The target was an alginate lyase domain-containing protein from Rhodobacterales.

Target sequence: MLNLSHNANLALAIGSANWILARFAAWDDDRKAWDFVNAVWAEMSEDYACTHYYPPDDEWRGPIRGSIVTAMTILFDALDERGNNPTMADRSTWMDNFAHHVITPIGPYEIWFEQIVRRFERTHSWEAEGWPKPDLFDDRFPQGRVLSPEALDPEIDYRPEAAPDALRRYVDRLRRDGNLFVLDADEVADSQGRRR

Starting nanobody, numbered sequentially along the chain: QVQLQESGGGLVQPGGSLRLSCAASGSIFMIFAMGWYRQAPGKQREQVATILYDGETYYADSVKGRFTISRDNAKNTVYLQMNSLKPEDTAVYYCNAYAFSRSWELEDSWGQGTQVTVSS

Computed backbone of the complex, before any changes:
Amino acid sequence: MLNLSHNANLALAIGSANWILARFAAWDDDRKAWDFVNAVWAEMSEDYACTHYYPPDDEWRGPIRGSIVTAMTILFDALDERGNNPTMADRSTWMDNFAHHVITPIGPYEIWFEQIVRRFERTHSWEAEGWPKPDLFDDRFPQGRVLSPEALDPEIDYRPEAAPDALRRYVDRLRRDGNLFVLDADEVADSQGRRR
Amino acid sequence: QVQLQESGGGLVQPGGSLRLSCAASGSIFMIFAMGWYRQAPGKQREQVATILYDGETYYADSVKGRFTISRDNAKNTVYLQMNSLKPEDTAVYYCNAYAFSRSWELEDSWGQGTQVTVSS
Repeated sequence: MLNLSHNANLALAIGSANWILARFAAWDDDRKAWDFVNAVWAEMSEDYACTHYYPPDDEWRGPIRGSIVTAMTILFDALDERGNNPTMADRSTWMDNFAHHVITPIGPYEIWFEQIVRRFERTHSWEAEGWPKPDLFDDRFPQGRVLSPEALDPEIDYRPEAAPDALRRYVDRLRRDGNLFVLDADEVADSQGRRR
Repeated sequence: QVQLQESGGGLVQPGGSLRLSCAASGSIFMIFAMGWYRQAPGKQREQVATILYDGETYYADSVKGRFTISRDNAKNTVYLQMNSLKPEDTAVYYCNAYAFSRSWELEDSWGQGTQVTVSS
């Protein structure tokens, strides 16, 4: 969504991926997809990052696991999106479009999506973040304030000022619980050294 | 955190009926699927019936036509009506749910199980 910050678009893409994975949860008991999607929140953290997950091709085929890997691929590609550019708005839009193709009935998802977009327009829009209006000659895209997973629950009294602490607690817990896709500072430094 | 509580198991004669219930409680945002699995001694746990949040249902071939799954969304409760029971239906029946908790995590939650015994 072009009027939302980078971080708000990432959060929205994670939420839509959660719905897609939940749509198929009764037929697929491999928790690696869930662990990866949860770990993507670490991309907003200063102390952590999410590692890429490459599912083996021979294990991720067919209408169920193929749909799950499509959602994971959209988020996987989002991990390579850096800095202020509009590409993250495309990722959230592509994830939403894919959700419309695979979720049935679509009504509960559409209600949730609309509620969250309205929330983020009030709290994480360009205006809410104090960012200059778009310029035809300036393609900068605001990173925005960090979000935490409770931002995706439309029934809470959402307080964006609490999100940094909530995000840190959430990612710390994922790390303590053995999530294989959350990298700490030492592991991030090692992975960056391999990019030479 | 989602907790599941089963009830309704017991001893019944062949041809008899039982109705199992499973209530979900805790910090629940949404339940996407609920269902029943069973495990007989020395066997793997097998799916019996599942109901999705859209109302679509799935049954194991061995129970089709005899068992009916239904739900009450207001109570976060699923029911399994078991008719024409056979000795081979004897097992521990486990309730299962896939849900988002209010911490926005998918939980694959299981009940403690309820014994169903079909014996003359």

Nothing was measured, and all structures and outcomes described here are computed predictions.

The first mutant combined A33D, W104R and D108N. In the binder's CDR3, W104 had packed against target N18, W112, P149 and L152, while D108 grazed target R31. A33, in CDR1, had only brushed target A26. The mutant ranked far lower than the starting design, and no reliable binding pose emerged. Putting charged side chains beside largely nonpolar surfaces may have been costly, although the three changes could not be separated.

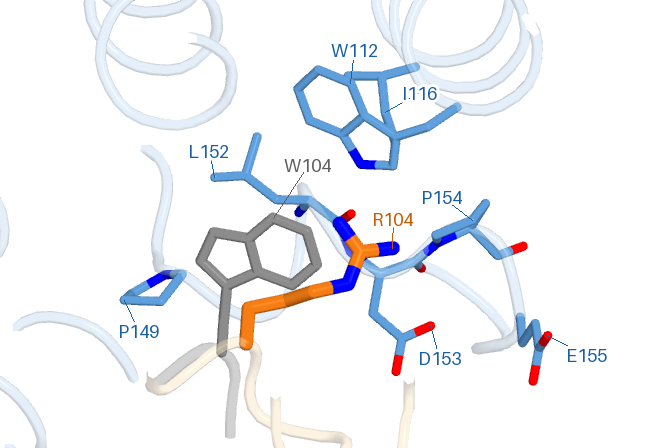
W104R, laid onto the earlier pose near target W112, P149 and L152, with the old side chain gray, the new one orange and target residues blue. Only one of the repeated predictions is pictured each time, with dashes for its possible hydrogen bonds; a bond that most other predictions lack is treated as absent in the text.

S103A was tried alone, replacing a CDR3 serine that lay at the edge of contact with target P149 and Y170. Predicted binding was much stronger, and this mutant became the working design. The alanine still only grazed P149, and binder M30 took over from binder Y53 in packing against target P108. These small differences did not explain the gain. Possibly alanine favored a suitable loop conformation, or removed a hydroxyl that lacked a good partner.

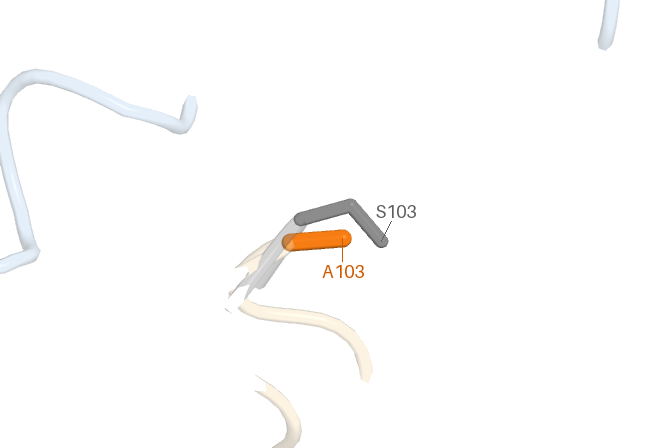
S103A, with no target residue near enough to be drawn.

Y53D, W104A and D108E came next. Y53, in CDR2, had rested on target P105 and hydrogen-bonded to its backbone. W104 lay against target W112, P149 and L152, and D108 now formed a salt bridge with target R31 and touched W34. This mutant scored far below the working design and could not be placed with confidence. Aspartate is a poor substitute for a ring lying on proline, so Y53D was a plausible cause, though it was not tested alone.

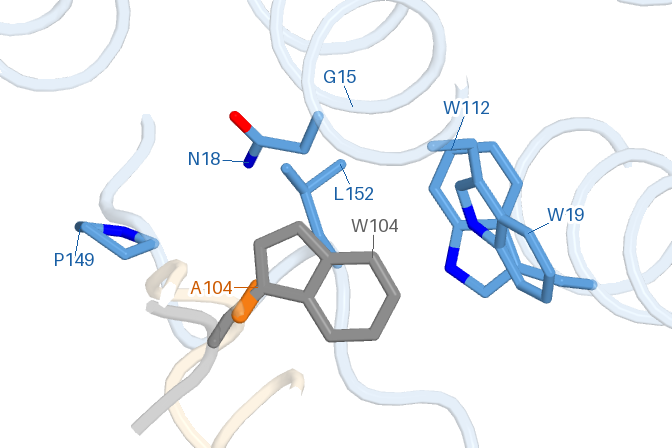
W104A beside target N18, W19, W112, P149 and L152.

E56I replaced a CDR2 glutamate that had no consistent contact with the target. The mutant ranked much lower, with no dependable pose. No lost contact accounted for this. A β-branched, hydrophobic residue may have suited the loop's shape or solvent exposure less well than glutamate.

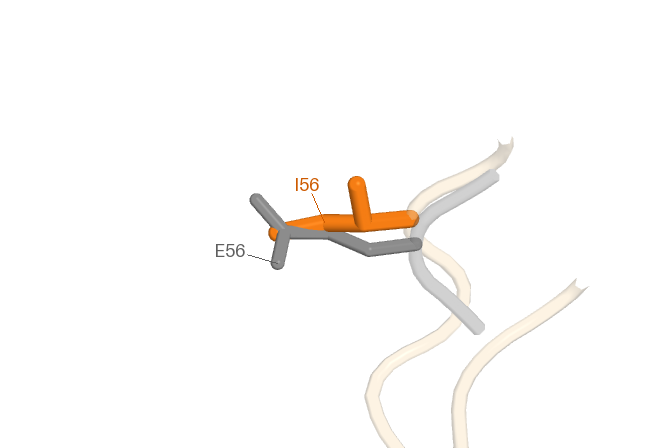
E56I, with no target residue within drawing range.

F100I, A103G and W104G were then introduced together in CDR3. F100 had covered N18, W19 and A22 on a target helix, A103 had skimmed target P149, and W104 had contacted target W112, P149 and L152. Predicted binding was far weaker, and the complex had no well-defined arrangement. Adjacent glycines remove side-chain packing and add backbone freedom, which may have left the loop too flexible.

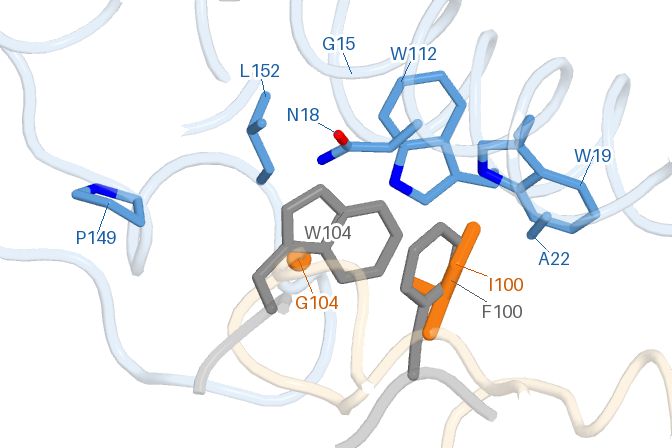
W104G and F100I, shown with target N18, W19, A22, W112 and L152.

Another mutant carried F29Q, Y53L and D54I. F29, in CDR1, had packed against target W112 and P154. Y53 and D54 both touched target P105, with the tyrosine also bonding to its backbone. The result fell far below the working design, and the binder's position was uncertain. Glutamine offers less nonpolar surface than phenylalanine and leucine has no hydrogen-bonding side chain, so either change, or the loss of aspartate, could have contributed.

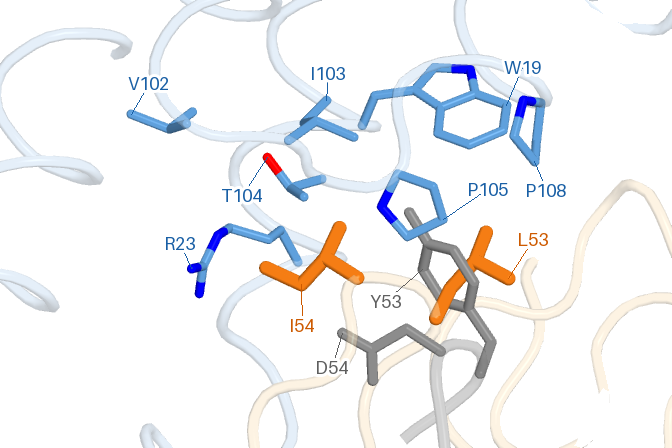
Y53L and D54I near target I103, T104, P105 and P108.

F32A, D54E and R102K were distributed across the three binding loops. F32 had lain on target W19 and A22, D54 had touched target P105, and R102 had formed salt bridges with D153 and E155 in a target loop. The mutant ranked far lower and gave no trustworthy pose. Although two changes preserved charge, lysine cannot reproduce arginine's broad hydrogen-bonding group. Removing the F32 ring may also have left a gap over the helix.

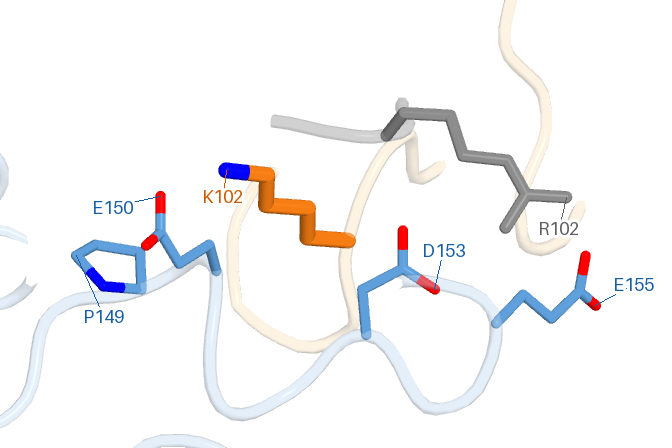
R102K, laid onto the earlier pose near target D153 and E155.

F29L was paired with E56I, changing the ring that met target W112 and P154 along with the glutamate that had no stable partner. Predicted binding was much weaker, again without a credible pose. Because E56I alone had done the same, this result said little about leucine at position 29.

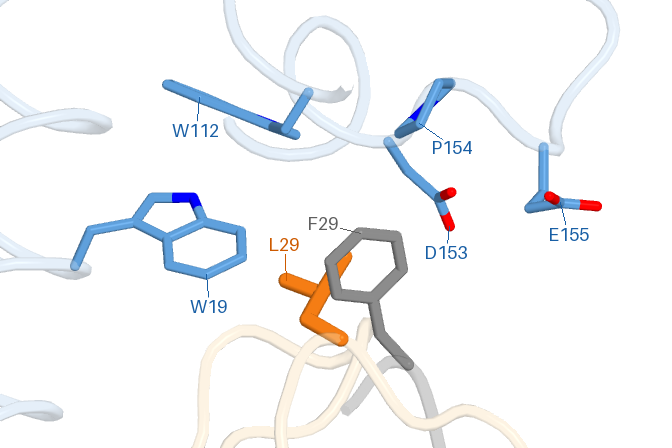
F29L among target W19, W112, D153, P154 and E155.

The next combination was F29Y, Y53R and E107S. F29 had contacted target W112 and P154, Y53 had engaged target P105, and E107 in CDR3 had just reached target W34. It scored well below the working design, and its placement was unresolved. A hydroxyl added to a nonpolar contact, or a charge replacing the ring on proline, might have been responsible, but neither was isolated.

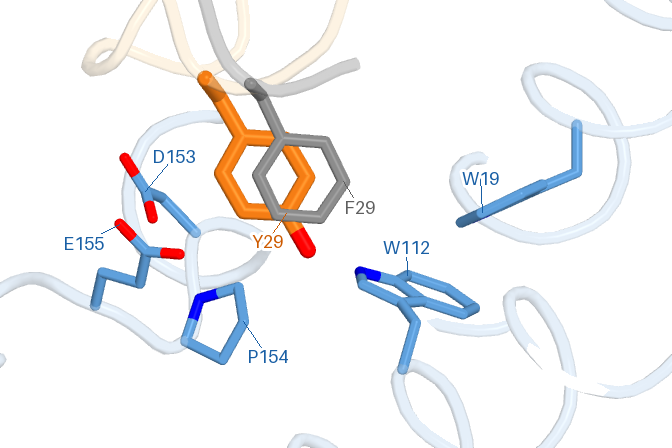
F29Y with target W19, W112 and P154.

M30F was combined with F100I. M30, in CDR1, had packed against target W19 and P108, and F100 against target N18, W19 and A22. The mutant ranked higher and became the working design. In a shifted pose, F30 retained the methionine's partners and added target P105, while I100 kept N18 and W19. Binder F29 gained target W19 and E155, and binder F32 reached target R23, although Y53 lost its hydrogen bond. A flat aromatic ring may have fitted the tryptophan and prolines better than methionine, but the credit belonged to the pair of changes.

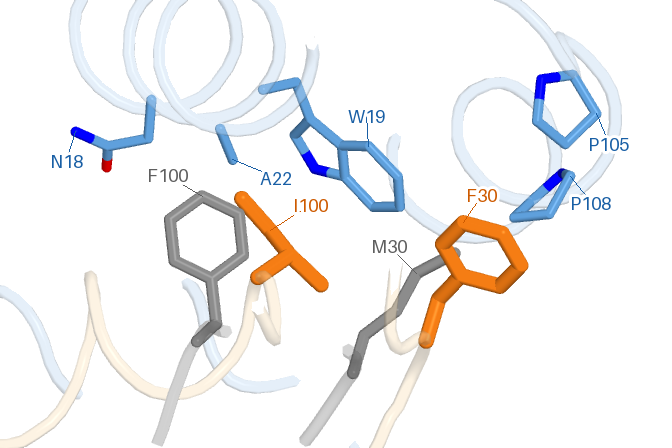
F100I and M30F against target N18, W19, A22, P105 and P108.

F30I and Y53F followed. F30 had spanned target W19, P105 and P108, and Y53 had rested on P105. Predicted binding dropped sharply. The pose moved, and I30 touched only W19, while F53 covered P105 and P108. Isoleucine was probably too short to bridge the tryptophan and prolines, although an effect of losing the tyrosine hydroxyl could not be excluded.

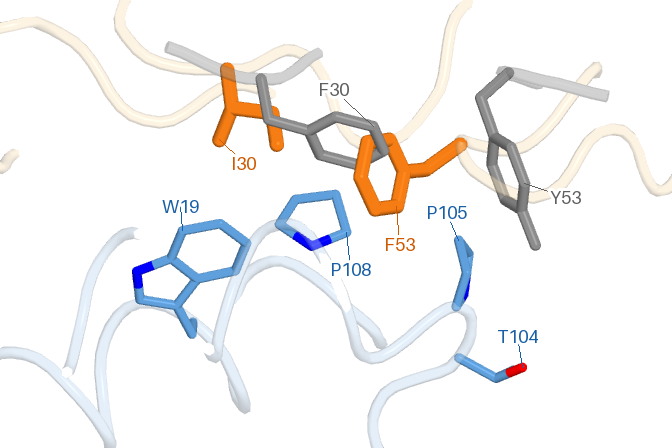
F30I and Y53F beside target W19, T104, P105 and P108.

T50N changed a CDR2 threonine that made only marginal contact with target A26. This mutant ranked far below the working design. The asparagine was equally peripheral, but the binder shifted, with F30 leaving target P105 and I100 trading target W19 for A22. The local contacts offered no explanation. Threonine, which favors β-strands, may have supported the base of the loop.

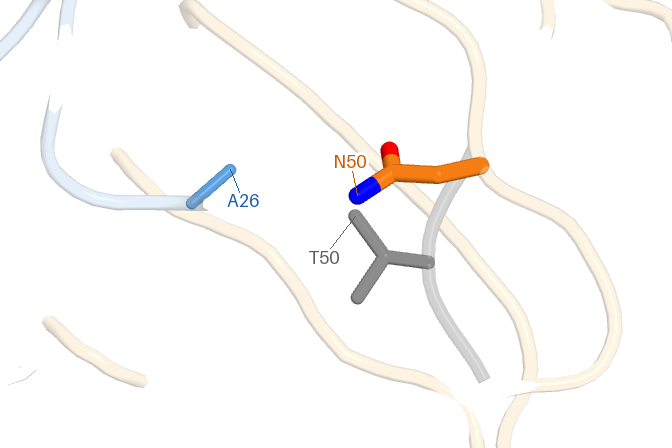
T50N next to target A26.

Y58K, W104A and D108E were then made together. Y58, in CDR2, had packed against target W27, and W104 against target W112, L152, D153 and P154. In the current pose, D108 paired with target R173 but also lay close to the like-charged target D177. The mutant scored above the working design and replaced it.

The pose shifted again. K58 still lay against W27, and A104 packed against target G15 and W112 while its backbone hydrogen-bonded to target N18. E108 formed a salt bridge with target R31 and touched W34, and binder R102 regained target D153. The smaller residue at 104 may have let the loop approach the helix, while the move at 108 may have relieved repulsion. No single change could be credited. W104A and D108E had earlier ranked far lower alongside Y53D, which suggested that Y53D or the different background had mattered.

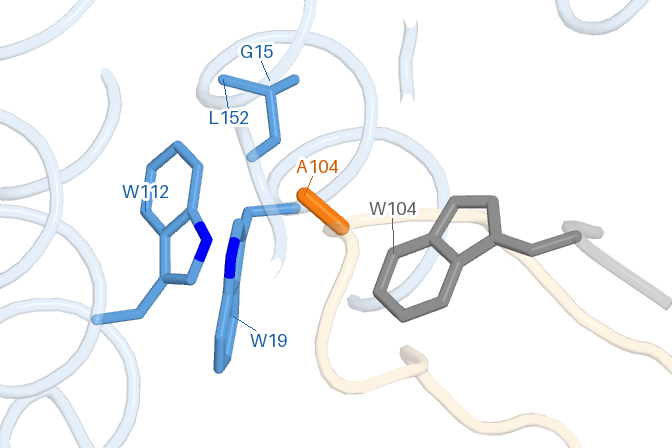
W104A near target G15, W19, W112 and L152, with the old binder laid onto the new pose.

F32A was next tested alone, removing a ring that now contacted target W19, A22, R23 and I103. Predicted binding was much weaker. Alanine retained only A22, and elsewhere binder F30 lost target P105 and binder R102 lost its salt bridge to target D153. The ring probably supplied packing between the helix and the neighboring loop that the rest of this design could not replace.

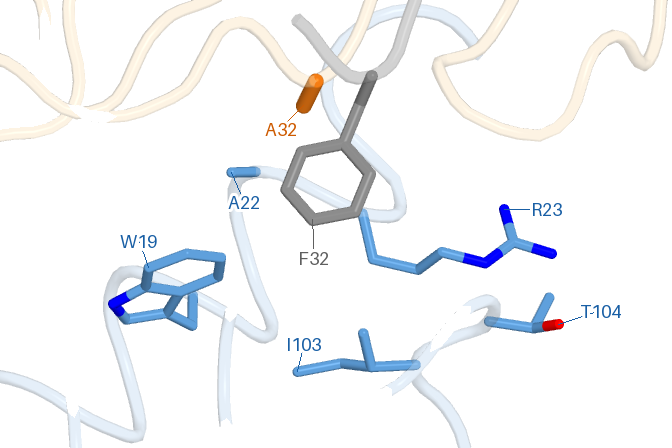
F32A with target W19, A22, R23, I103 and T104.

F29L was then combined with F32A. F29 had packed against target W19 and W112, and F32 against target W19, A22, R23 and I103. The mutant ranked about level with the working design, which was retained. A32 again touched only A22, while L29 contacted W19, W112 and target P154, and the salt bridge from R102 to target D153 survived. Comparison with F32A alone showed that F29L offset the predicted loss, perhaps because leucine let CDR1 settle more comfortably. Its effect with F32 present remained unresolved.

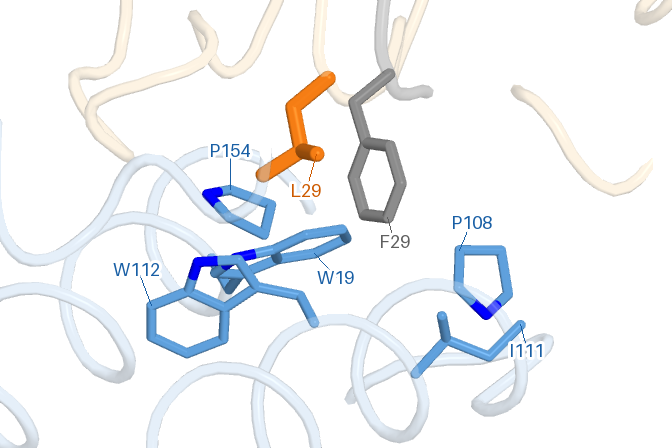
F29L among target W19, P108, I111, W112 and P154.

R102S, A103G and A104G altered consecutive CDR3 residues. R102 had paired with target D153 and E155, A103 had packed against D153, and A104 had touched target G15 and W112 and bonded to N18. The mutant scored far below the working design. S102 merely grazed target D153 and I156, G103 made only glancing contacts, and G104 kept just the backbone hydrogen bond. Lost charge pairing, lost packing and greater flexibility probably contributed together.

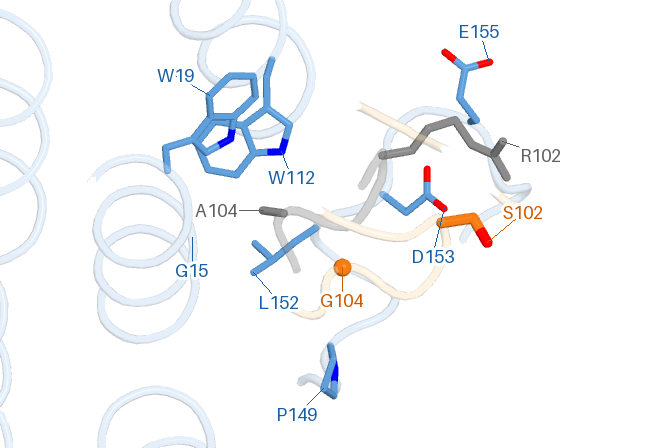
A104G and R102S near target G15, W112, D153 and E155.

The best design overall carried M30F, Y58K, F100I, S103A, W104A and D108E. It ranked far higher than the starting nanobody and had a confidently predicted interface.

Final sequence: QVQLQESGGGLVQPGGSLRLSCAASGSIFFIFAMGWYRQAPGKQREQVATILYDGETKYADSVKGRFTISRDNAKNTVYLQMNSLKPEDTAVYYCNAYAISRAAELEESWGQGTQVTVSS

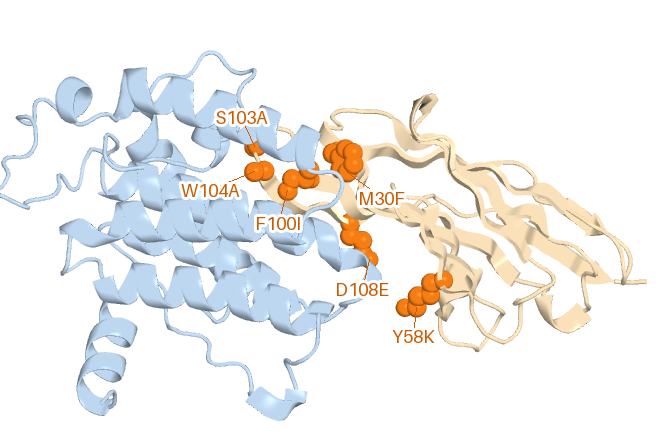
The whole final complex, with the target pale blue, the binder pale orange and side chains differing from the start as orange spheres.

The predictions favored broad hydrophobic coverage of the target helix bearing W19 and A22. Binder F29, F30, F32 and I100 surrounded W19, with the ring at 30 extending to target P105 and P108 and binder Y53 also resting on P105. Position 32 needed its ring unless leucine occupied position 29. Further along, binder Y98 and L106 covered target A25 and W34, while binder L52, E56 and K58 lay against target W27.

In CDR3, the favored arrangement had arginine at 102 facing target D153 and E155, glutamate at 108 facing target R31, and alanines at 103 and 104, where the backbone met target N18. The clearest single changes to avoid were T50N and E56I, although both sites made little contact when tested, and F32A alone. Paired glycines in CDR3 and replacements of Y53 or R102 also accompanied much weaker predicted binding, but were only tested alongside other changes.